Interviewer: The target is the transketolase-like TK C-terminal-containing protein of Mesomycoplasma ovipneumoniae, possibly just one domain of it.

Target sequence: MDSAYYIYKTELAKINILASGSEVGLAKKLIDKLAQNQIFANLISVPILQNLVENSLLIKKLELQKLPIFAIEASNDPLWFKLATVQKFSGHFASGFGESAPGDIVYELKGFNVDYLFEKVLKFLENK

Starting nanobody, numbered sequentially like the target: QVQLVESVGGLVQPGDSLRLSCAASGPKIRIYAMAWFRQVPGKEREFVSHISSDGSTDYADSVEGRFTISRDSAKRTVYLQMNTLAPEDTAAYYCAASLGYFYDPSDSVFYSSWGQGTLVTVSS

In silico complex, binder last:
Amino acid sequence: MDSAYYIYKTELAKINILASGSEVGLAKKLIDKLAQNQIFANLISVPILQNLVENSLLIKKLELQKLPIFAIEASNDPLWFKLATVQKFSGHFASGFGESAPGDIVYELKGFNVDYLFEKVLKFLENK
Amino acid sequence: QVQLVESVGGLVQPGDSLRLSCAASGPKIRIYAMAWFRQVPGKEREFVSHISSDGSTDYADSVEGRFTISRDSAKRTVYLQMNTLAPEDTAAYYCAASLGYFYDPSDSVFYSSWGQGTLVTVSS
């Protein structure tokens, strides 16, 4: 079983979107919104982050060095930042919540929604 | 931008056949897959069939054995042959195209181009 794999791959891609767990569904919607705005992206599922960042052959097989990397995960796992040694890197991650609202509302308020992520990706791509 | 134009649908009787076509126009960007989805008002759009650039096909369980997807790569056209039509096949049929590879052909978010839809009505 691969520790990371393409869910969607296009030759038009300008960015690699990496997501794990429940954020894969959110990342699919982000890909759709990006494409509607003529920005194409690959989507890579990362079920086992540690095994990806420790595997230089897998990193090369996925060609992660060729395009900017933007990662989405509703946790604060510092291992993601090892990918900054591979390519221009950013992401959207979360820490715990202190709010009493339903979990889906808090999740979106912490930026786990398509509109917020779309703007964050646009700002990321505008940096050289 | 790839544009998709479906053929005119129709009103048919149960047991009849109907063939839909969908032609892609616009920039000569490689189309990696073409698909058909359908939607009954008030319900979510559902997958019908998919054909990839390598010729592989997939079908929803509800249509397998009755519907056949095919394509003409030179004309950038996909066809849906619908046999043994039943009232539950009544829907707006949408053509879709993808500019990339993906694993689950029913995953509509990966189709970047969509037709306007064409109505198929099977009388009850």

Designer: All the structures and binding effects we discuss are computed predictions, with no laboratory measurement behind them.

Interviewer: The first round is G100I, in the binder's CDR3. The glycine just grazes the target's Tyr8, Lys9 and Thr10. What happens?

Designer: It is expected to hurt badly. The model finds no reliable binding pose, perhaps because a branched side chain crowds this spot.

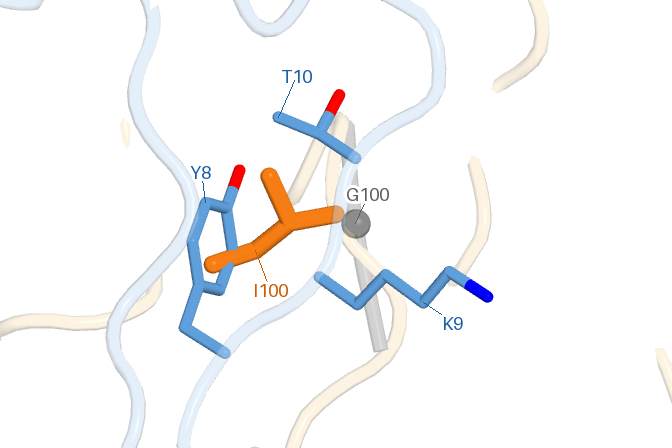
G100I overlaid on the parent's pose near target Tyr8, Lys9 and Thr10, with the old residue gray, the new one orange and target residues blue. Only one of the repeated predictions is pictured each time, with dashes for its possible hydrogen bonds; some don't hold up in repeat predictions, and the text doesn't count them.

Interviewer: What about L99E? This CDR3 leucine rests against target Leu12 and Phe40, and its backbone hydrogen-bonds to Thr10.

Designer: The variant is predicted to bind far worse, with no dependable pose. That hydrophobic patch probably cannot compensate a charged side chain for leaving water.

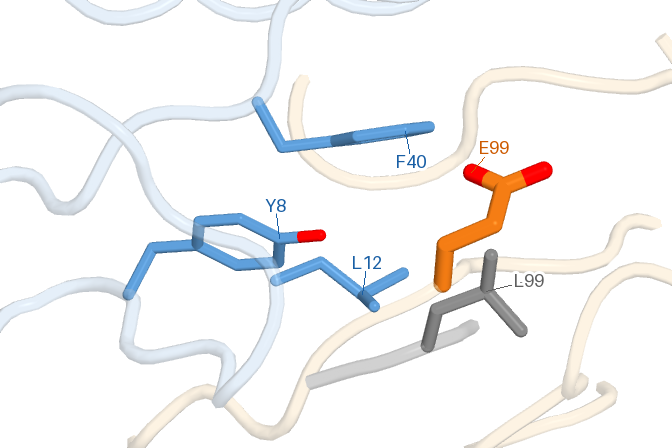
L99E with target Tyr8, Leu12 and Phe40.

Interviewer: D107G removes a CDR3 aspartate that forms a salt bridge with Lys28, on a target helix.

Designer: That is expected to reduce affinity sharply, and the binder's placement becomes uncertain. The charge pair likely anchors the loop.

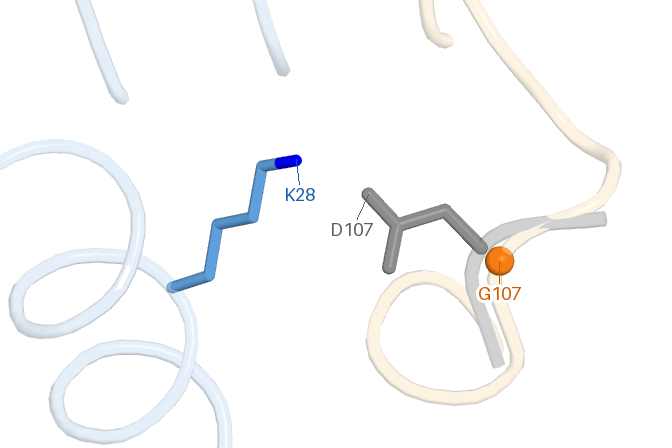
D107G overlaid on the parent's pose, with target Lys28.

Interviewer: G100K puts a long, charged side chain where glycine skims target residues 8 to 10.

Designer: It is much less likely to bind, by the model. No convincing pose emerges, so flexibility apparently doesn't make up for bulk.

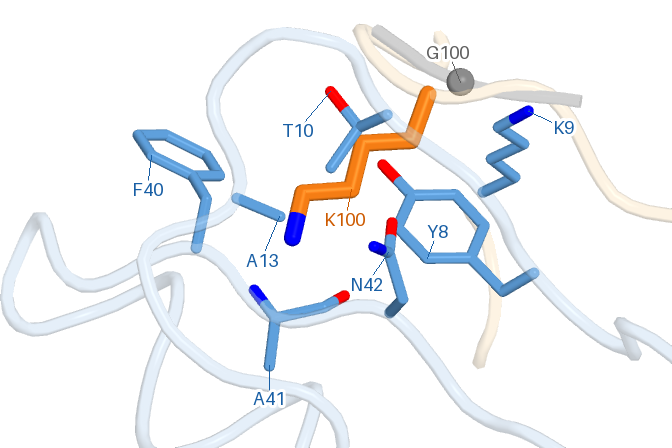
G100K overlaid on the parent's pose, with target Tyr8, Lys9, Thr10 and Phe40 among the residues drawn.

Interviewer: And G100S, a small polar residue at that same light contact?

Designer: The modelled interface deteriorates severely, leaving no trustworthy pose. The position may need backbone angles that only glycine adopts easily.

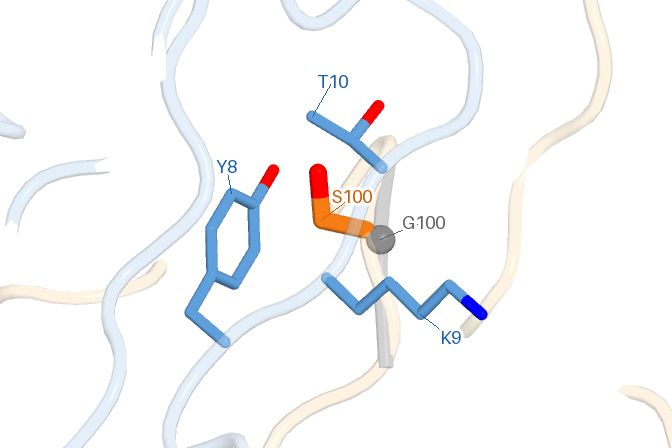
G100S overlaid on the parent's pose, with target Tyr8, Lys9 and Thr10.

Interviewer: Next is Y101W in CDR3. The tyrosine makes a backbone-to-backbone hydrogen bond with target Lys9.

Designer: This is predicted to bind better, and it becomes the parent sequence. Tryptophan keeps that bond and also lies against Tyr6 and Ile7 on a target strand. The larger ring plausibly buries more surface, outweighing a lost hydrogen bond between binder Tyr32 and target Glu11.

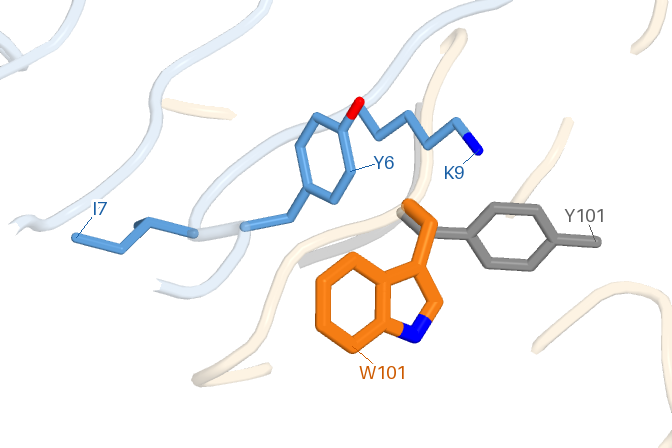
Y101W with target Tyr6, Ile7 and Lys9.

Interviewer: G100A adds just a methyl group to the glycine beside target Tyr8, Lys9 and Thr10.

Designer: It is expected to hurt greatly, again without a credible pose. Whether through crowding or backbone geometry, every side chain tried here seems to be too much.

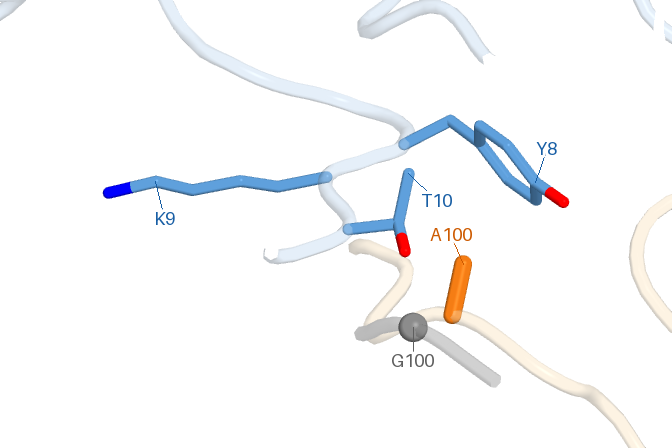
G100A with target Tyr8, Lys9 and Thr10.

Interviewer: V109I lengthens a CDR3 valine that sits against Lys28 and Asp32 on the target helix.

Designer: The modelled interface improves, so Ile109 joins the parent sequence. It retains those contacts and reaches target Lys29. Lysines have long hydrocarbon stems, which probably suit the extra carbon.

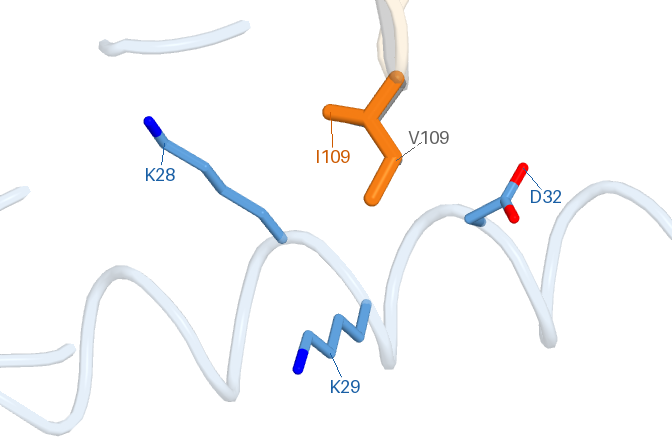
V109I with target Lys28, Lys29 and Asp32.

Interviewer: How does F102P fare? That CDR3 phenylalanine leans on target Tyr8.

Designer: The model makes it far less likely to bind and cannot place it with confidence. Proline restricts the backbone and lacks an amide hydrogen, which may distort the loop where it follows the target strand.

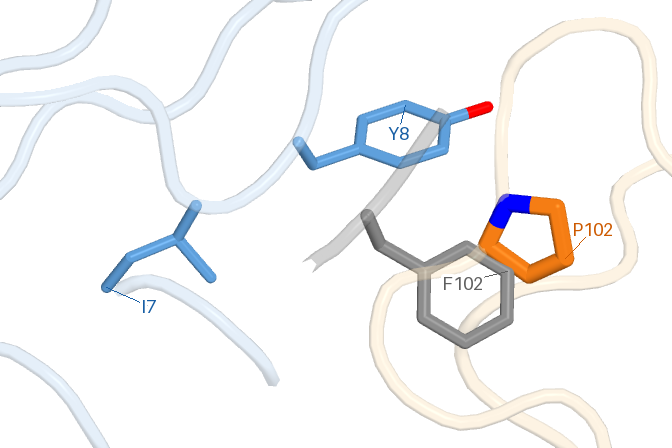
F102P with target Ile7 and Tyr8.

Interviewer: Over in CDR1, I29V shortens an isoleucine that only brushes target Leu12.

Designer: Predicted binding is essentially unchanged, and the parent sequence stays. Valine makes no lasting target contact, suggesting that the original touch contributes little.

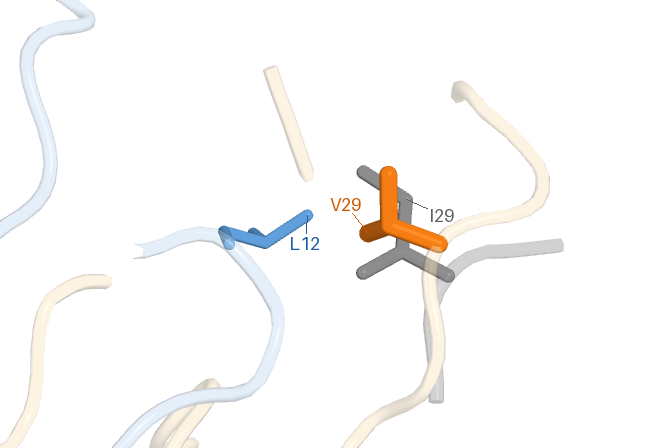
I29V with target Leu12.

Interviewer: Also in CDR1, R30W replaces an arginine that is salt-bridged to Glu11, in a target loop.

Designer: A large drop in affinity is expected. Tryptophan finds no steady partner, and binder Ile109 loses contact with target Asp32. Removing the charge pair may unsettle the wider interface.

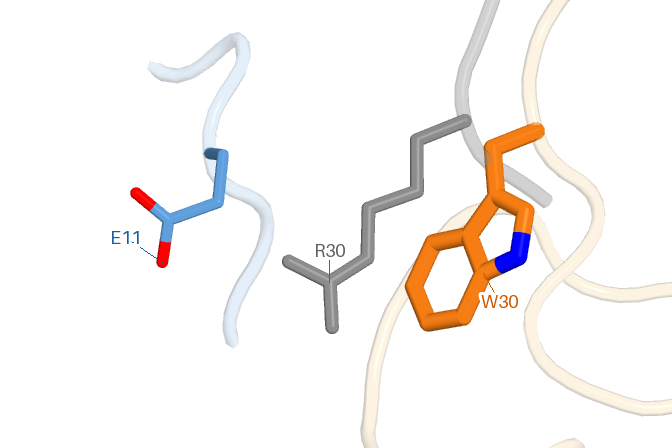
R30W with target Glu11.

Interviewer: F102N swaps the ring lying on target Tyr8 for a small polar amide.

Designer: It is expected to enhance affinity and is carried forward. Asparagine itself only skims target Ile7 and Tyr8, but contacts appear elsewhere: binder Ile29 settles against target Leu12, binder Tyr32 regains its bond to Glu11, and binder Tyr103 hydrogen-bonds to Lys28. A smaller residue may let the binder seat better, provided it leaves the backbone freer than proline does.

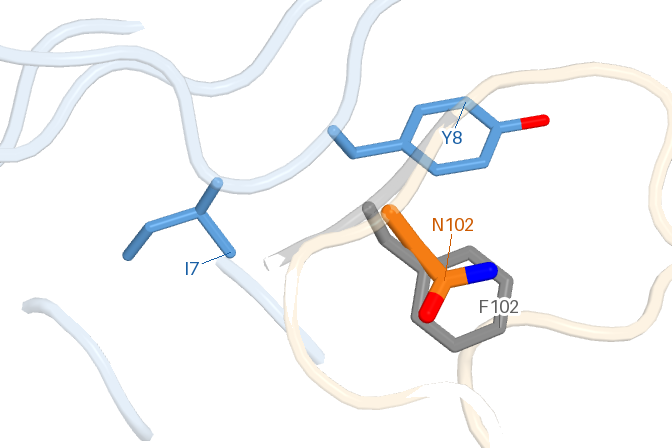
F102N with target Ile7 and Tyr8.

Interviewer: S112D adds a charge in CDR3, where serine lightly touches target Ala35 and Phe40.

Designer: That variant is predicted to bind much worse. Aspartate gains a hydrogen bond to target Tyr8, but binder Tyr103 loses both its bond and its packing with Lys28. A charge near those nonpolar residues may cost more than the new bond repays.

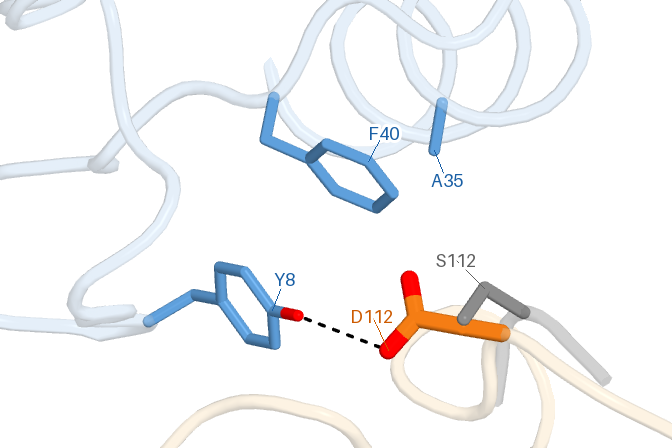
S112D with target Tyr8, Ala35 and Phe40.

Interviewer: What of Y32I? This CDR1 tyrosine lies against target Glu11 and hydrogen-bonds to it.

Designer: The modelled interface holds about level, so the parent sequence keeps tyrosine. Isoleucine has no persistent target contact. Binder Tyr103 picks up target Tyr5 but loses its bond to Lys28, while binder Ile29 and Trp101 let go of Leu12 and Ile7 respectively. The contacts don't explain why those losses cost so little.

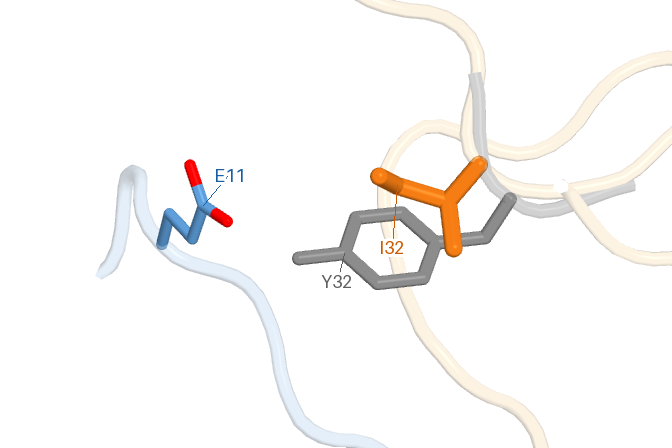
Y32I with target Glu11.

Interviewer: W101Y restores the starting tyrosine. The tryptophan covers target Tyr6 and Ile7 and shares a backbone bond with Lys9.

Designer: It is expected to hurt, so tryptophan stays. The backbone bond survives, but the ring's contacts go, and binder Tyr103 trades target Lys28 for Tyr6. This supports the idea that the larger ring matters.

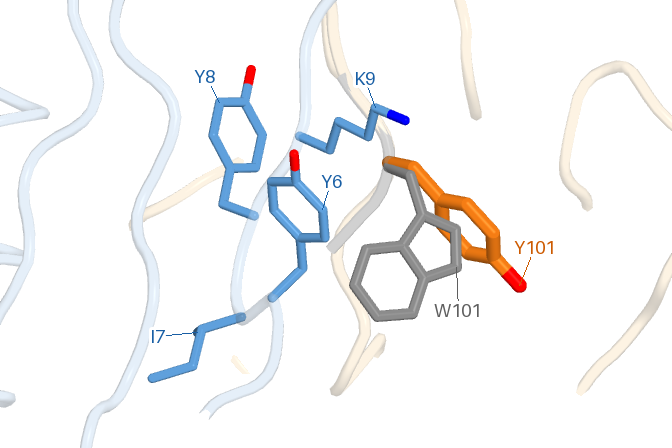
W101Y with target Tyr6, Ile7, Tyr8 and Lys9.

Interviewer: Now Y103R in CDR3. The tyrosine contacts target Ile7 and Lys28, hydrogen-bonds to Lys28, and pairs backbones with Ile7.

Designer: This one is more likely to bind, by the model, and becomes the parent sequence. Arginine keeps the backbone pairing, lies along target Tyr5 and Ile7, and hydrogen-bonds to the backbone of Tyr6. Binder Asn102 also closes onto target Tyr8. A long side chain with a hydrogen-donating tip seems to suit this strand, even though position 103 leaves Lys28, binder Tyr32 loses its Glu11 bond, and binder Trp101 slips off Ile7.

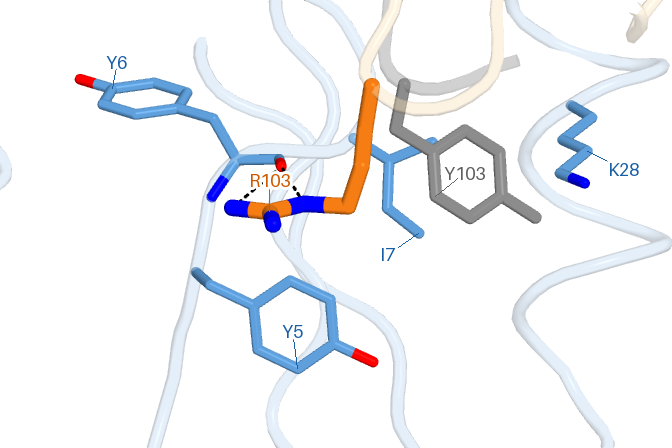
Y103R with target Tyr5, Tyr6, Ile7 and Lys28.

Interviewer: D107H puts histidine in place of the aspartate paired with target Lys28.

Designer: It is expected to reduce affinity substantially. Histidine holds no stable target contact. Like glycine, it lacks the negative charge, which points to the salt bridge as the important feature.

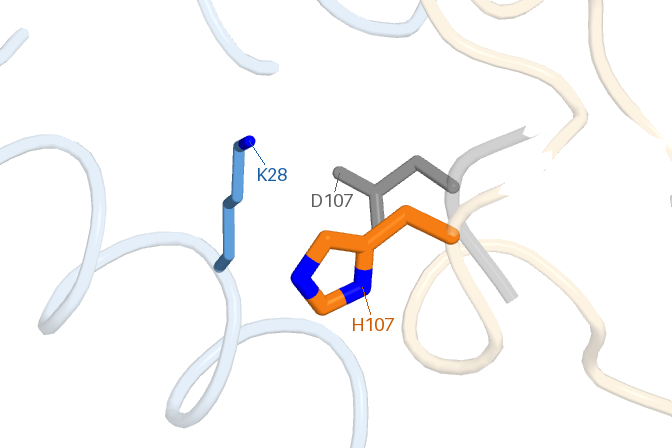
D107H with target Lys28.

Interviewer: Which design comes out best overall?

Designer: The one carrying Y101W, F102N, Y103R and V109I. It is predicted to bind far better than the starting nanobody, with a confidently modelled interface.

Final sequence: QVQLVESVGGLVQPGDSLRLSCAASGPKIRIYAMAWFRQVPGKEREFVSHISSDGSTDYADSVEGRFTISRDSAKRTVYLQMNTLAPEDTAAYYCAASLGWNRDPSDSIFYSSWGQGTLVTVSS

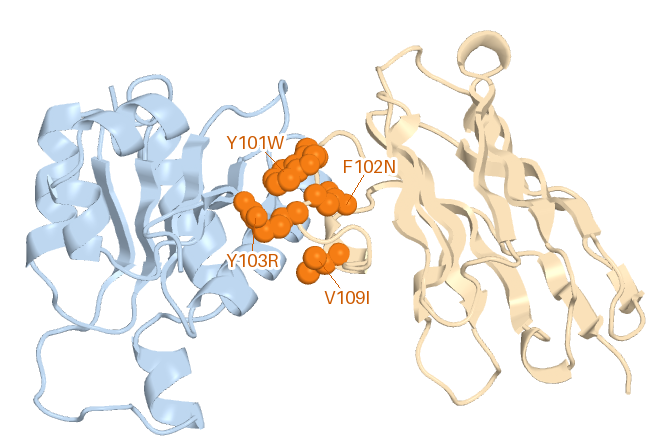
The final complex, with the target pale blue, the binder pale orange and the substituted side chains as orange spheres.

Interviewer: So what does this target want from a binder?

Designer: The predictions favor a CDR3 that follows the target from Tyr5 to Thr10, making backbone hydrogen bonds through binder positions 99, 100, 101 and 103. They favor hydrophobic leucine at 99 against target Leu12 and Phe40, and glycine at 100, whose backbone bonds to Tyr8. Next come a large aromatic at 101 over target Tyr6, a compact asparagine at 102, and arginine at 103 along the strand.

At the target helix, they favor a negative charge at binder position 107 for Lys28 and isoleucine at 109. Binder Phe110 bridges target Ile7, Tyr8 and Lys28, though it is never varied. In CDR1, Arg30 appears worth keeping, while positions 29 and 32 tolerate the substitutions tried. The predictions argue against side chains at 100, acidic residues at 99 or 112, proline at 102, and giving up the charge at 30 or 107.